# A minibinder against a RelE/StbE family toxin

The starting design is a 91-residue minibinder that lays two helices against its target, a bacterial type II toxin-antitoxin mRNA interferase toxin of the RelE/StbE family. Every structure and binding outcome here is computed rather than measured.

Target sequence: MAYQVKFEEKAKADFAKLDNSVKIKILKYLKKIEERDDPRTLGEELAENLAGYWRYRVGDFRLIAEIQDDVFVVLMLVIDKRATVYKIAAKRLAK

Starting design: DKDKKKKEKFISVLLNALFEFRQGVKSMEIKVISDKGDVLSIKLDDKNYKNALDFVLEEGKKFFSKLKKKGKNPVVKIRDLETGKELIVKI

In silico complex, binder last:
């Protein structure tokens, strides 16, 4: 069963502000995620204060997601540059 | 450069429309209509999503190049075909 990628509202805002070249790279990468039976064959699981969330790498950007196996969804929560994505993810998701 | 900025905004609107398709929209139509009546219409659904990015980029750029002559002012209409909701963006 293939997973579908969806976006939380704040991640939609993250995507909308990106340069077109980055938007294109991300859209291509989402196809790669959805072509796989298991979305965990790409990316890596996060640890510590973000344990349980998944991270995908697209150039200098990172996509932080929650993989929802019960509904076959990869829910994107944060999109940002590698240098700042974990600080933003901590603010939005930890606690 | 005005033309470069308009082209980037045009492409950005199309990319955002493809992104909205990912958010559970089952089917959408993107129309670009010039003040001279030129129309580009793109209909997207689950069956053609795989190629939608390449199509939008290729046909969108061709259409924009056609419009930049003679000072045409396109309006982009994005319609969710299931609900009928429209978003209108002037470029």

On the binder's first helix, Leu15 nestles against target Asn20, Lys23 and Ile24, and Phe19 against target Phe7, Lys12 and Phe15. Binder Glu8, Ser12, Asn16 and Gln23 supply hydrogen bonds, while Arg22 pairs with target Glu34. On the second helix, Leu53 covers target Leu27 and Lys28, and Leu57 meets target Ile24.

All swaps are in the binder, and each candidate is compared with its parent sequence, the best design so far.

## The first helix and its neighbors

True or false: Leu15Phe with Gln23Glu is predicted to favor binding? False; it strongly disfavors binding, and the binder cannot be placed reliably. Phenylalanine may crowd the leucine's site, while glutamate puts a charge where glutamine donated a hydrogen bond to the backbone of target Phe7.

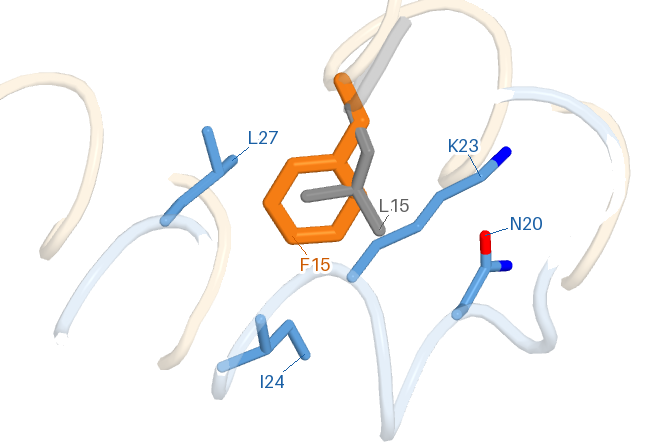
Leu15Phe, with the old side chain gray, the new one orange, and target Asn20, Lys23, Ile24 and Leu27 blue. Here and below, any dashes link polar atoms that lie close in one sampled model; only those that persist from model to model count as bonds in the text.

Tighter or looser binding after Glu8Asp and Leu15His? Far looser, by prediction, with no dependable bound arrangement. Aspartate may be too short to keep glutamate's side-chain hydrogen bond to target Asn20, and polar histidine may replace leucine's oily surface poorly.

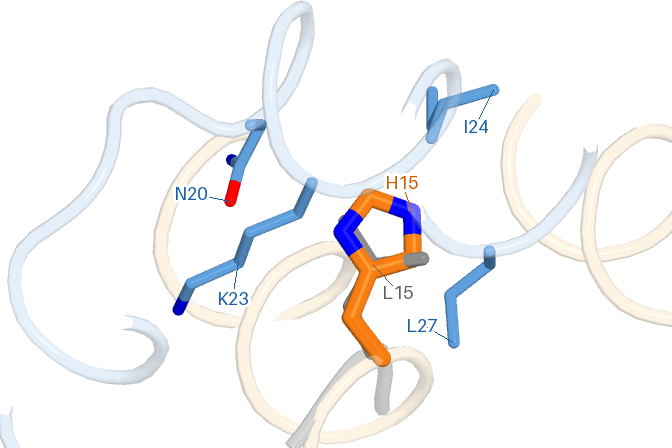
Leu15His beside target Asn20, Lys23, Ile24 and Leu27.

How does Leu15Asp with Leu18Phe stack up against the parent sequence? Far behind in predicted binding, again without a trustworthy complex. Binder Leu18 only grazed target Leu27, so the cost of burying a charge at position 15 is the likelier cause.

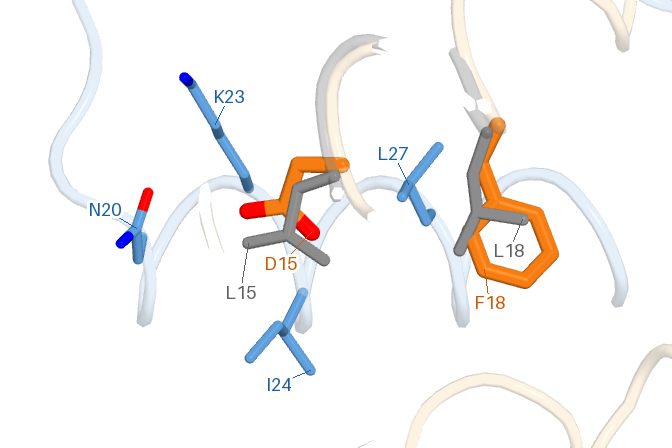
Leu15Asp and Leu18Phe with target Asn20, Lys23, Ile24 and Leu27.

What is the expected effect of Ile11Arg with Leu53Ala? Diminished binding. Arginine only brushes target Asn20, where isoleucine rested, and alanine meets target Ile24 and Lys28 but loses Leu27. Binder Asp54 gains a salt bridge to target Lys28, while binder Lys50 loses its backbone hydrogen bond to target Lys31. The losses apparently outweigh the gain.

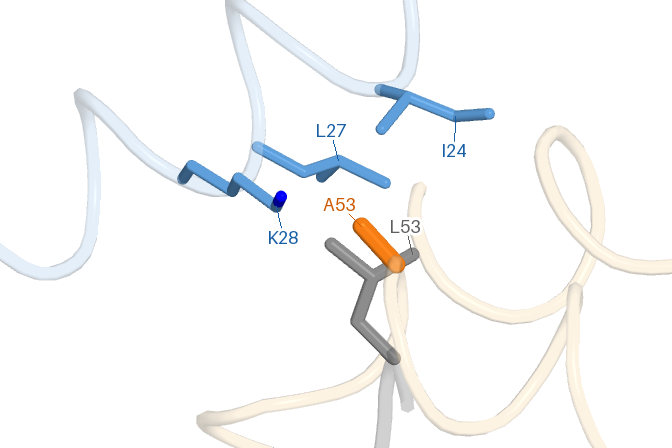
Leu53Ala near target Ile24, Leu27 and Lys28.

Do Phe19Tyr and Lys50Ala give the target a stronger partner? No, a much weaker one is predicted, with no settled placement. Tyrosine's hydroxyl may fit badly among the target's phenylalanines, though removing the lysine side chain could also matter.

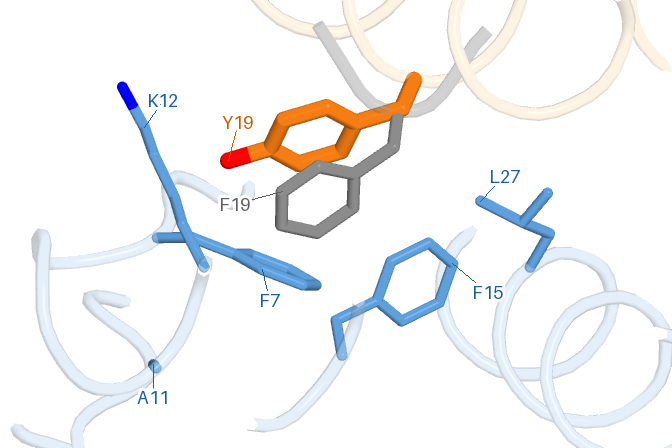
Phe19Tyr among target Phe7, Ala11, Lys12, Phe15 and Leu27.

Does the candidate with Ser12Asn and Ser41Thr retain less affinity? No, it is predicted to hold more, and it becomes the parent sequence. Serine at position 12 hydrogen-bonded to target Lys23; the longer asparagine bonds to target Asn20, one amide meeting another. Position 41, on a strand, has no lasting target contact, so Asn12 is the likelier contributor, though it is not tested alone.

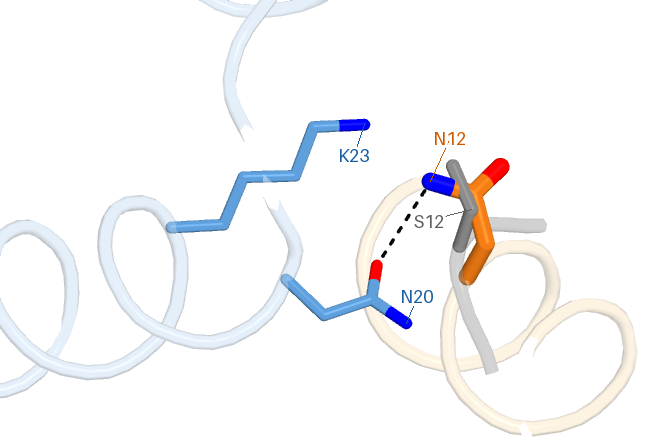
Ser12Asn with target Asn20 and Lys23.

## Around the second helix

True or false: Asn51Glu with Arg79Lys would favor binding? False; predicted binding is essentially unaffected, and neither swap is kept. The hydrogen bond from position 51 to target Lys31 becomes a salt bridge, and binder Gln23 adds a backbone hydrogen bond to target Lys6. Position 79 stays out of contact. A charge pair may only repay the cost of shedding water.

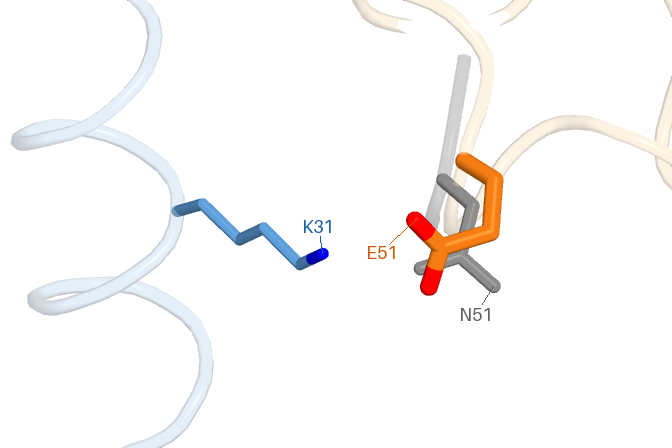
Asn51Glu facing target Lys31.

Tighter or looser after Ile11Leu and Leu53Tyr? Looser, as modelled. Leu11 merely skims target Asn20 and Ile24. Tyr53 lies against target Lys28 and Lys31, but trades packing against target Leu27 for a hydrogen bond to its backbone. Binder Lys50 also loses its backbone bond to target Lys31. The original shapes seem to fit more closely.

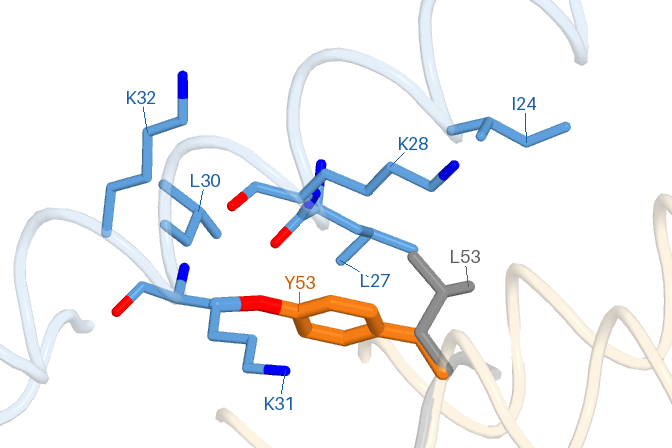
Leu53Tyr with target Ile24, Leu27, Lys28, Leu30, Lys31 and Lys32.

Where does Leu15Tyr with Asn51Tyr stand against the parent sequence? Far behind on computed binding, with no reliable docking. The swaps replace both the closely packed leucine and a hydrogen-bond partner of target Lys31. Every candidate lacking Leu15 has fared this way, suggesting a site particular about shape and polarity, although each carries a second swap.

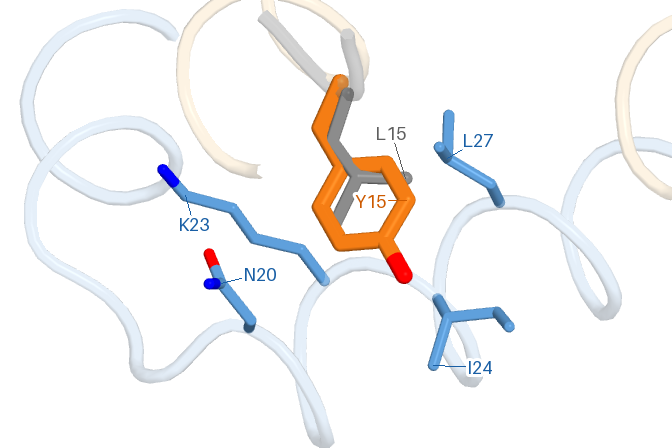
Leu15Tyr beside target Asn20, Lys23, Ile24 and Leu27.

What should we expect from Lys61Glu with Lys72Glu? Enhanced binding is predicted, and both swaps are carried forward. Neither position, in the second helix and a loop respectively, holds a target contact before or after, so contacts do not explain this. Perhaps a more negative binder suits this lysine-rich face at a distance.

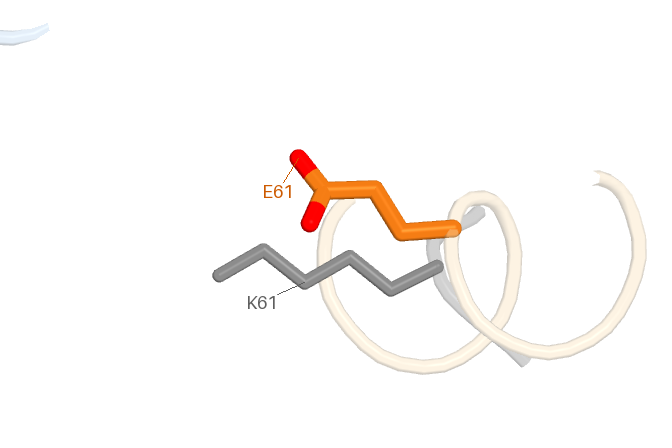
Lys61Glu, with no target residue near enough to draw.

Do Asn12Met and Leu53Ala make a stronger partner? No, a far weaker one, by prediction. Methionine gives up the hydrogen bond to target Asn20 and hardly reaches the surface, while alanine abandons leucine's contacts with target Leu27 and Lys28. Each helix appears to lose a foothold.

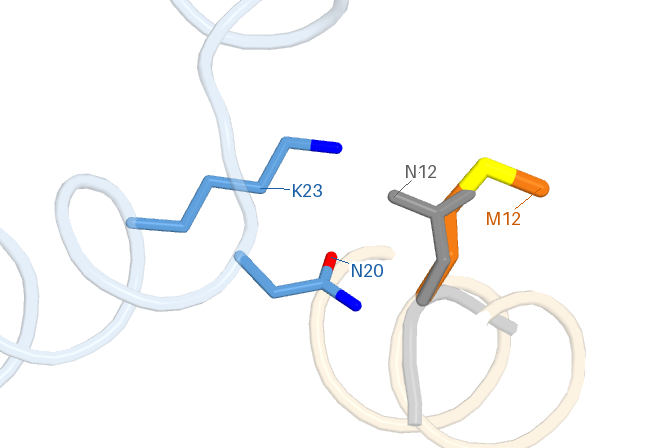
Asn12Met near target Asn20 and Lys23.

## Both ends of the first helix

Does the candidate with Arg22Trp and Lys68Met retain less affinity? No, it is computed to hold more, and it becomes the parent sequence. Arginine touched target Leu30 and paired with Glu34. Tryptophan spreads across target Val5, Phe7, Leu27 and Leu30 while hydrogen-bonding to Glu34, which gains a salt bridge from binder Lys50. Binder Gln23 shifts from target Phe7 to Lys12. Position 68, on the second helix, stays off the interface, so covering this hydrophobic patch is the probable benefit.

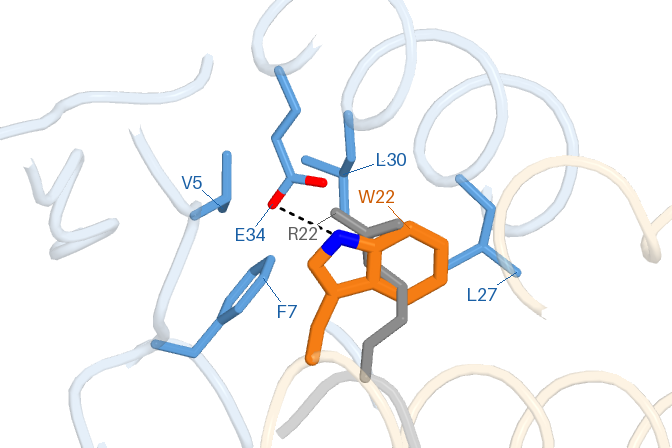
Arg22Trp among target Val5, Phe7, Leu27, Leu30 and Glu34.

True or false: Glu8Val with Tyr49Ile would favor binding? False; it is predicted to disfavor it. Valine keeps the backbone hydrogen bond to target Asn20 but cannot make the side-chain one, and position 49 loses a faint touch on target Glu34. Binder Gln23 regains its bond to target Phe7, but Trp22 slides from target Val5, Phe7 and Leu27 toward Lys31 and Glu34, probably a poorer seat.

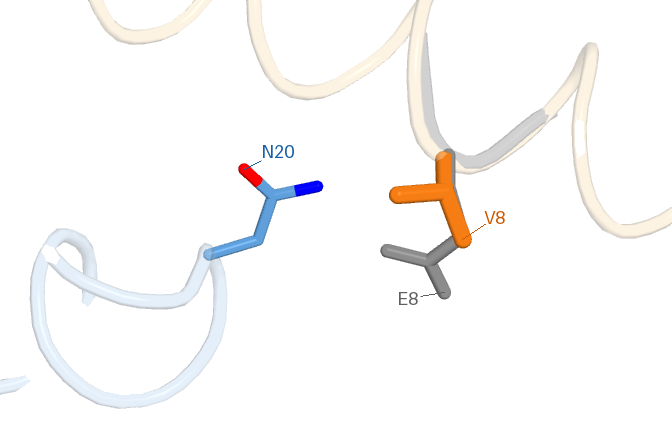
Glu8Val beside target Asn20.

Tighter or looser after Glu8Tyr and Asn12Ser? Looser, in the prediction. Tyrosine leans on target Asn20 and bonds to target Asp19, while serine returns to target Lys23. Both side-chain hydrogen bonds to Asn20 disappear, which may be the cost.

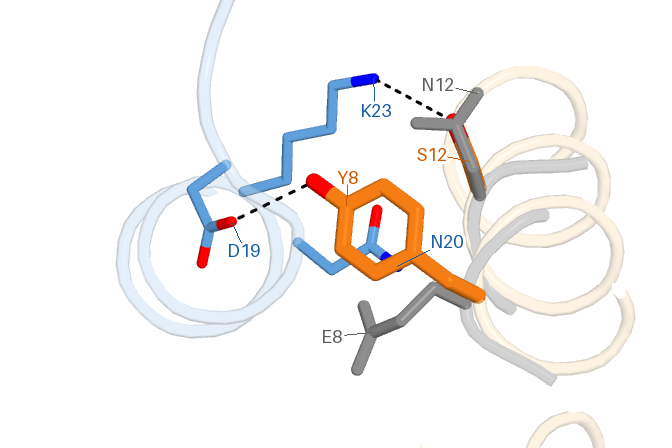
Glu8Tyr and Asn12Ser with target Asp19, Asn20 and Lys23.

How does Phe19Ala with Lys50Arg stack up? Roughly level in predicted binding, so the parent sequence stays. Alanine keeps target Phe15 but loses Phe7 and Lys12, and arginine preserves the salt bridge to target Glu34. New links may compensate: binder Glu20 pairs with target Lys12, and binder Trp22 bonds backbone to backbone with target Phe7.

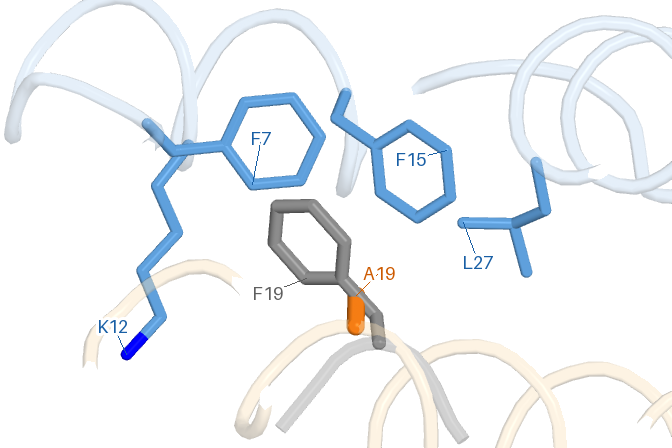
Phe19Ala with target Phe7, Lys12, Phe15 and Leu27.

What is the expected effect of Asn12Ser with Leu57Trp? Sharply diminished binding. Serine drops the hydrogen bond to target Asn20, while tryptophan meets target Ile24 as leucine did. Binder Asn16 loses target Lys23, and Trp22 leaves target Phe7 and Leu27, so the added bulk may be tilting the binder.

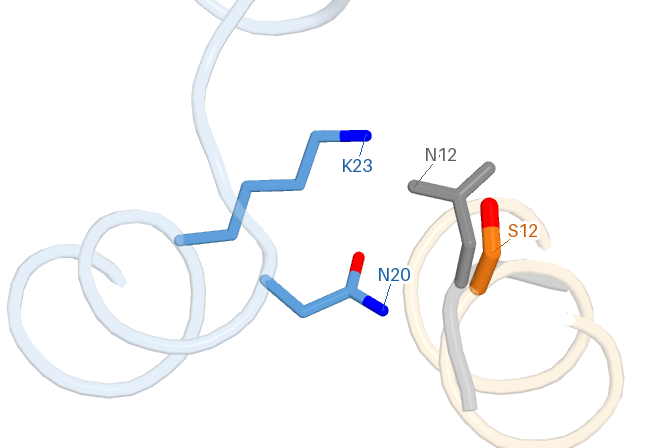
Asn12Ser near target Asn20 and Lys23.

Do Asn16Glu and Gln23Trp offer the target a stronger partner? No, a much weaker one, as computed. Position 16 turns its hydrogen bond with target Lys23 into a salt bridge, but tryptophan rests on target Lys12 without glutamine's hydrogen bond. Neighboring binder Trp22 comes off target Val5 and Phe7, possibly through crowding.

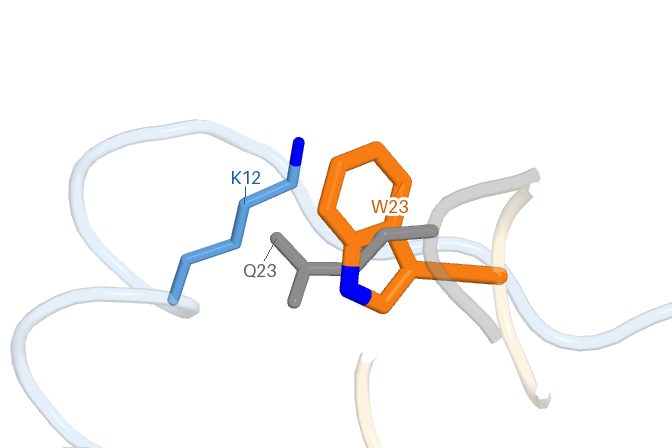
Gln23Trp against target Lys12.

Does the candidate with Glu8Lys and Phe19Gln retain less affinity? Yes, far less is predicted. Lysine keeps only the backbone bond to target Asn20 and brings positive charge toward a lysine-rich face. Glutamine still meets target Phe7 and Phe15, setting a polar group against their rings. Binder Trp22 loses target Phe7, and Gln23 moves there from target Lys12. Since alanine was tolerated at position 19, unsuitable polarity or charge seems likelier than the missing ring alone.

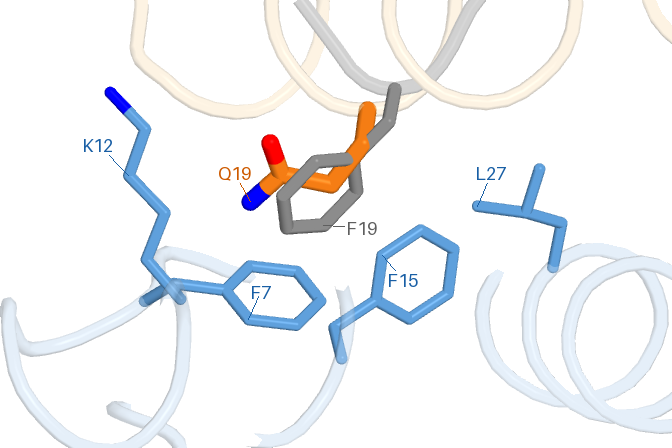
Phe19Gln among target Phe7, Lys12, Phe15 and Leu27.

## The whole interface

The best design carries Ser12Asn, Arg22Trp, Ser41Thr, Lys61Glu, Lys68Met and Lys72Glu. Its predicted binding is far better than the starting design's, and its interface is modelled with confidence.

Final design: DKDKKKKEKFINVLLNALFEFWQGVKSMEIKVISDKGDVLTIKLDDKNYKNALDFVLEEGEKFFSKLMKKGENPVVKIRDLETGKELIVKI

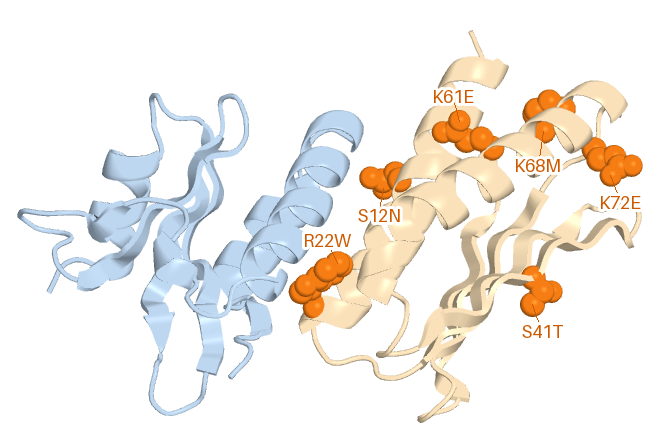
The final complex, target pale blue and binder pale orange, with side chains that differ from the start as orange spheres.

So what does this target want? Because the swaps come in pairs, each preference is an inference. The predictions favor a hydrophobic center of binder Leu15, Leu53 and Leu57, with Ile11 alongside, and Trp22 covering target Val5, Phe7, Leu27 and Leu30. Around it they favor hydrogen-bonding side chains: Glu8 and Asn12 for target Asn20, Asn16 for target Lys23, and Gln23 for target Lys12. Lysine or arginine at position 50 suits target Glu34, and less positive charge away from the interface may help.

The predictions argue against replacing Leu15, shrinking or enlarging Leu53, adding bulk at positions 23 or 57, or putting a polar group at position 19, where phenylalanine and alanine both serve. An extra salt bridge is no guarantee of improvement, and every candidate that pulls Trp22 away from its hydrophobic patch is predicted to bind less well.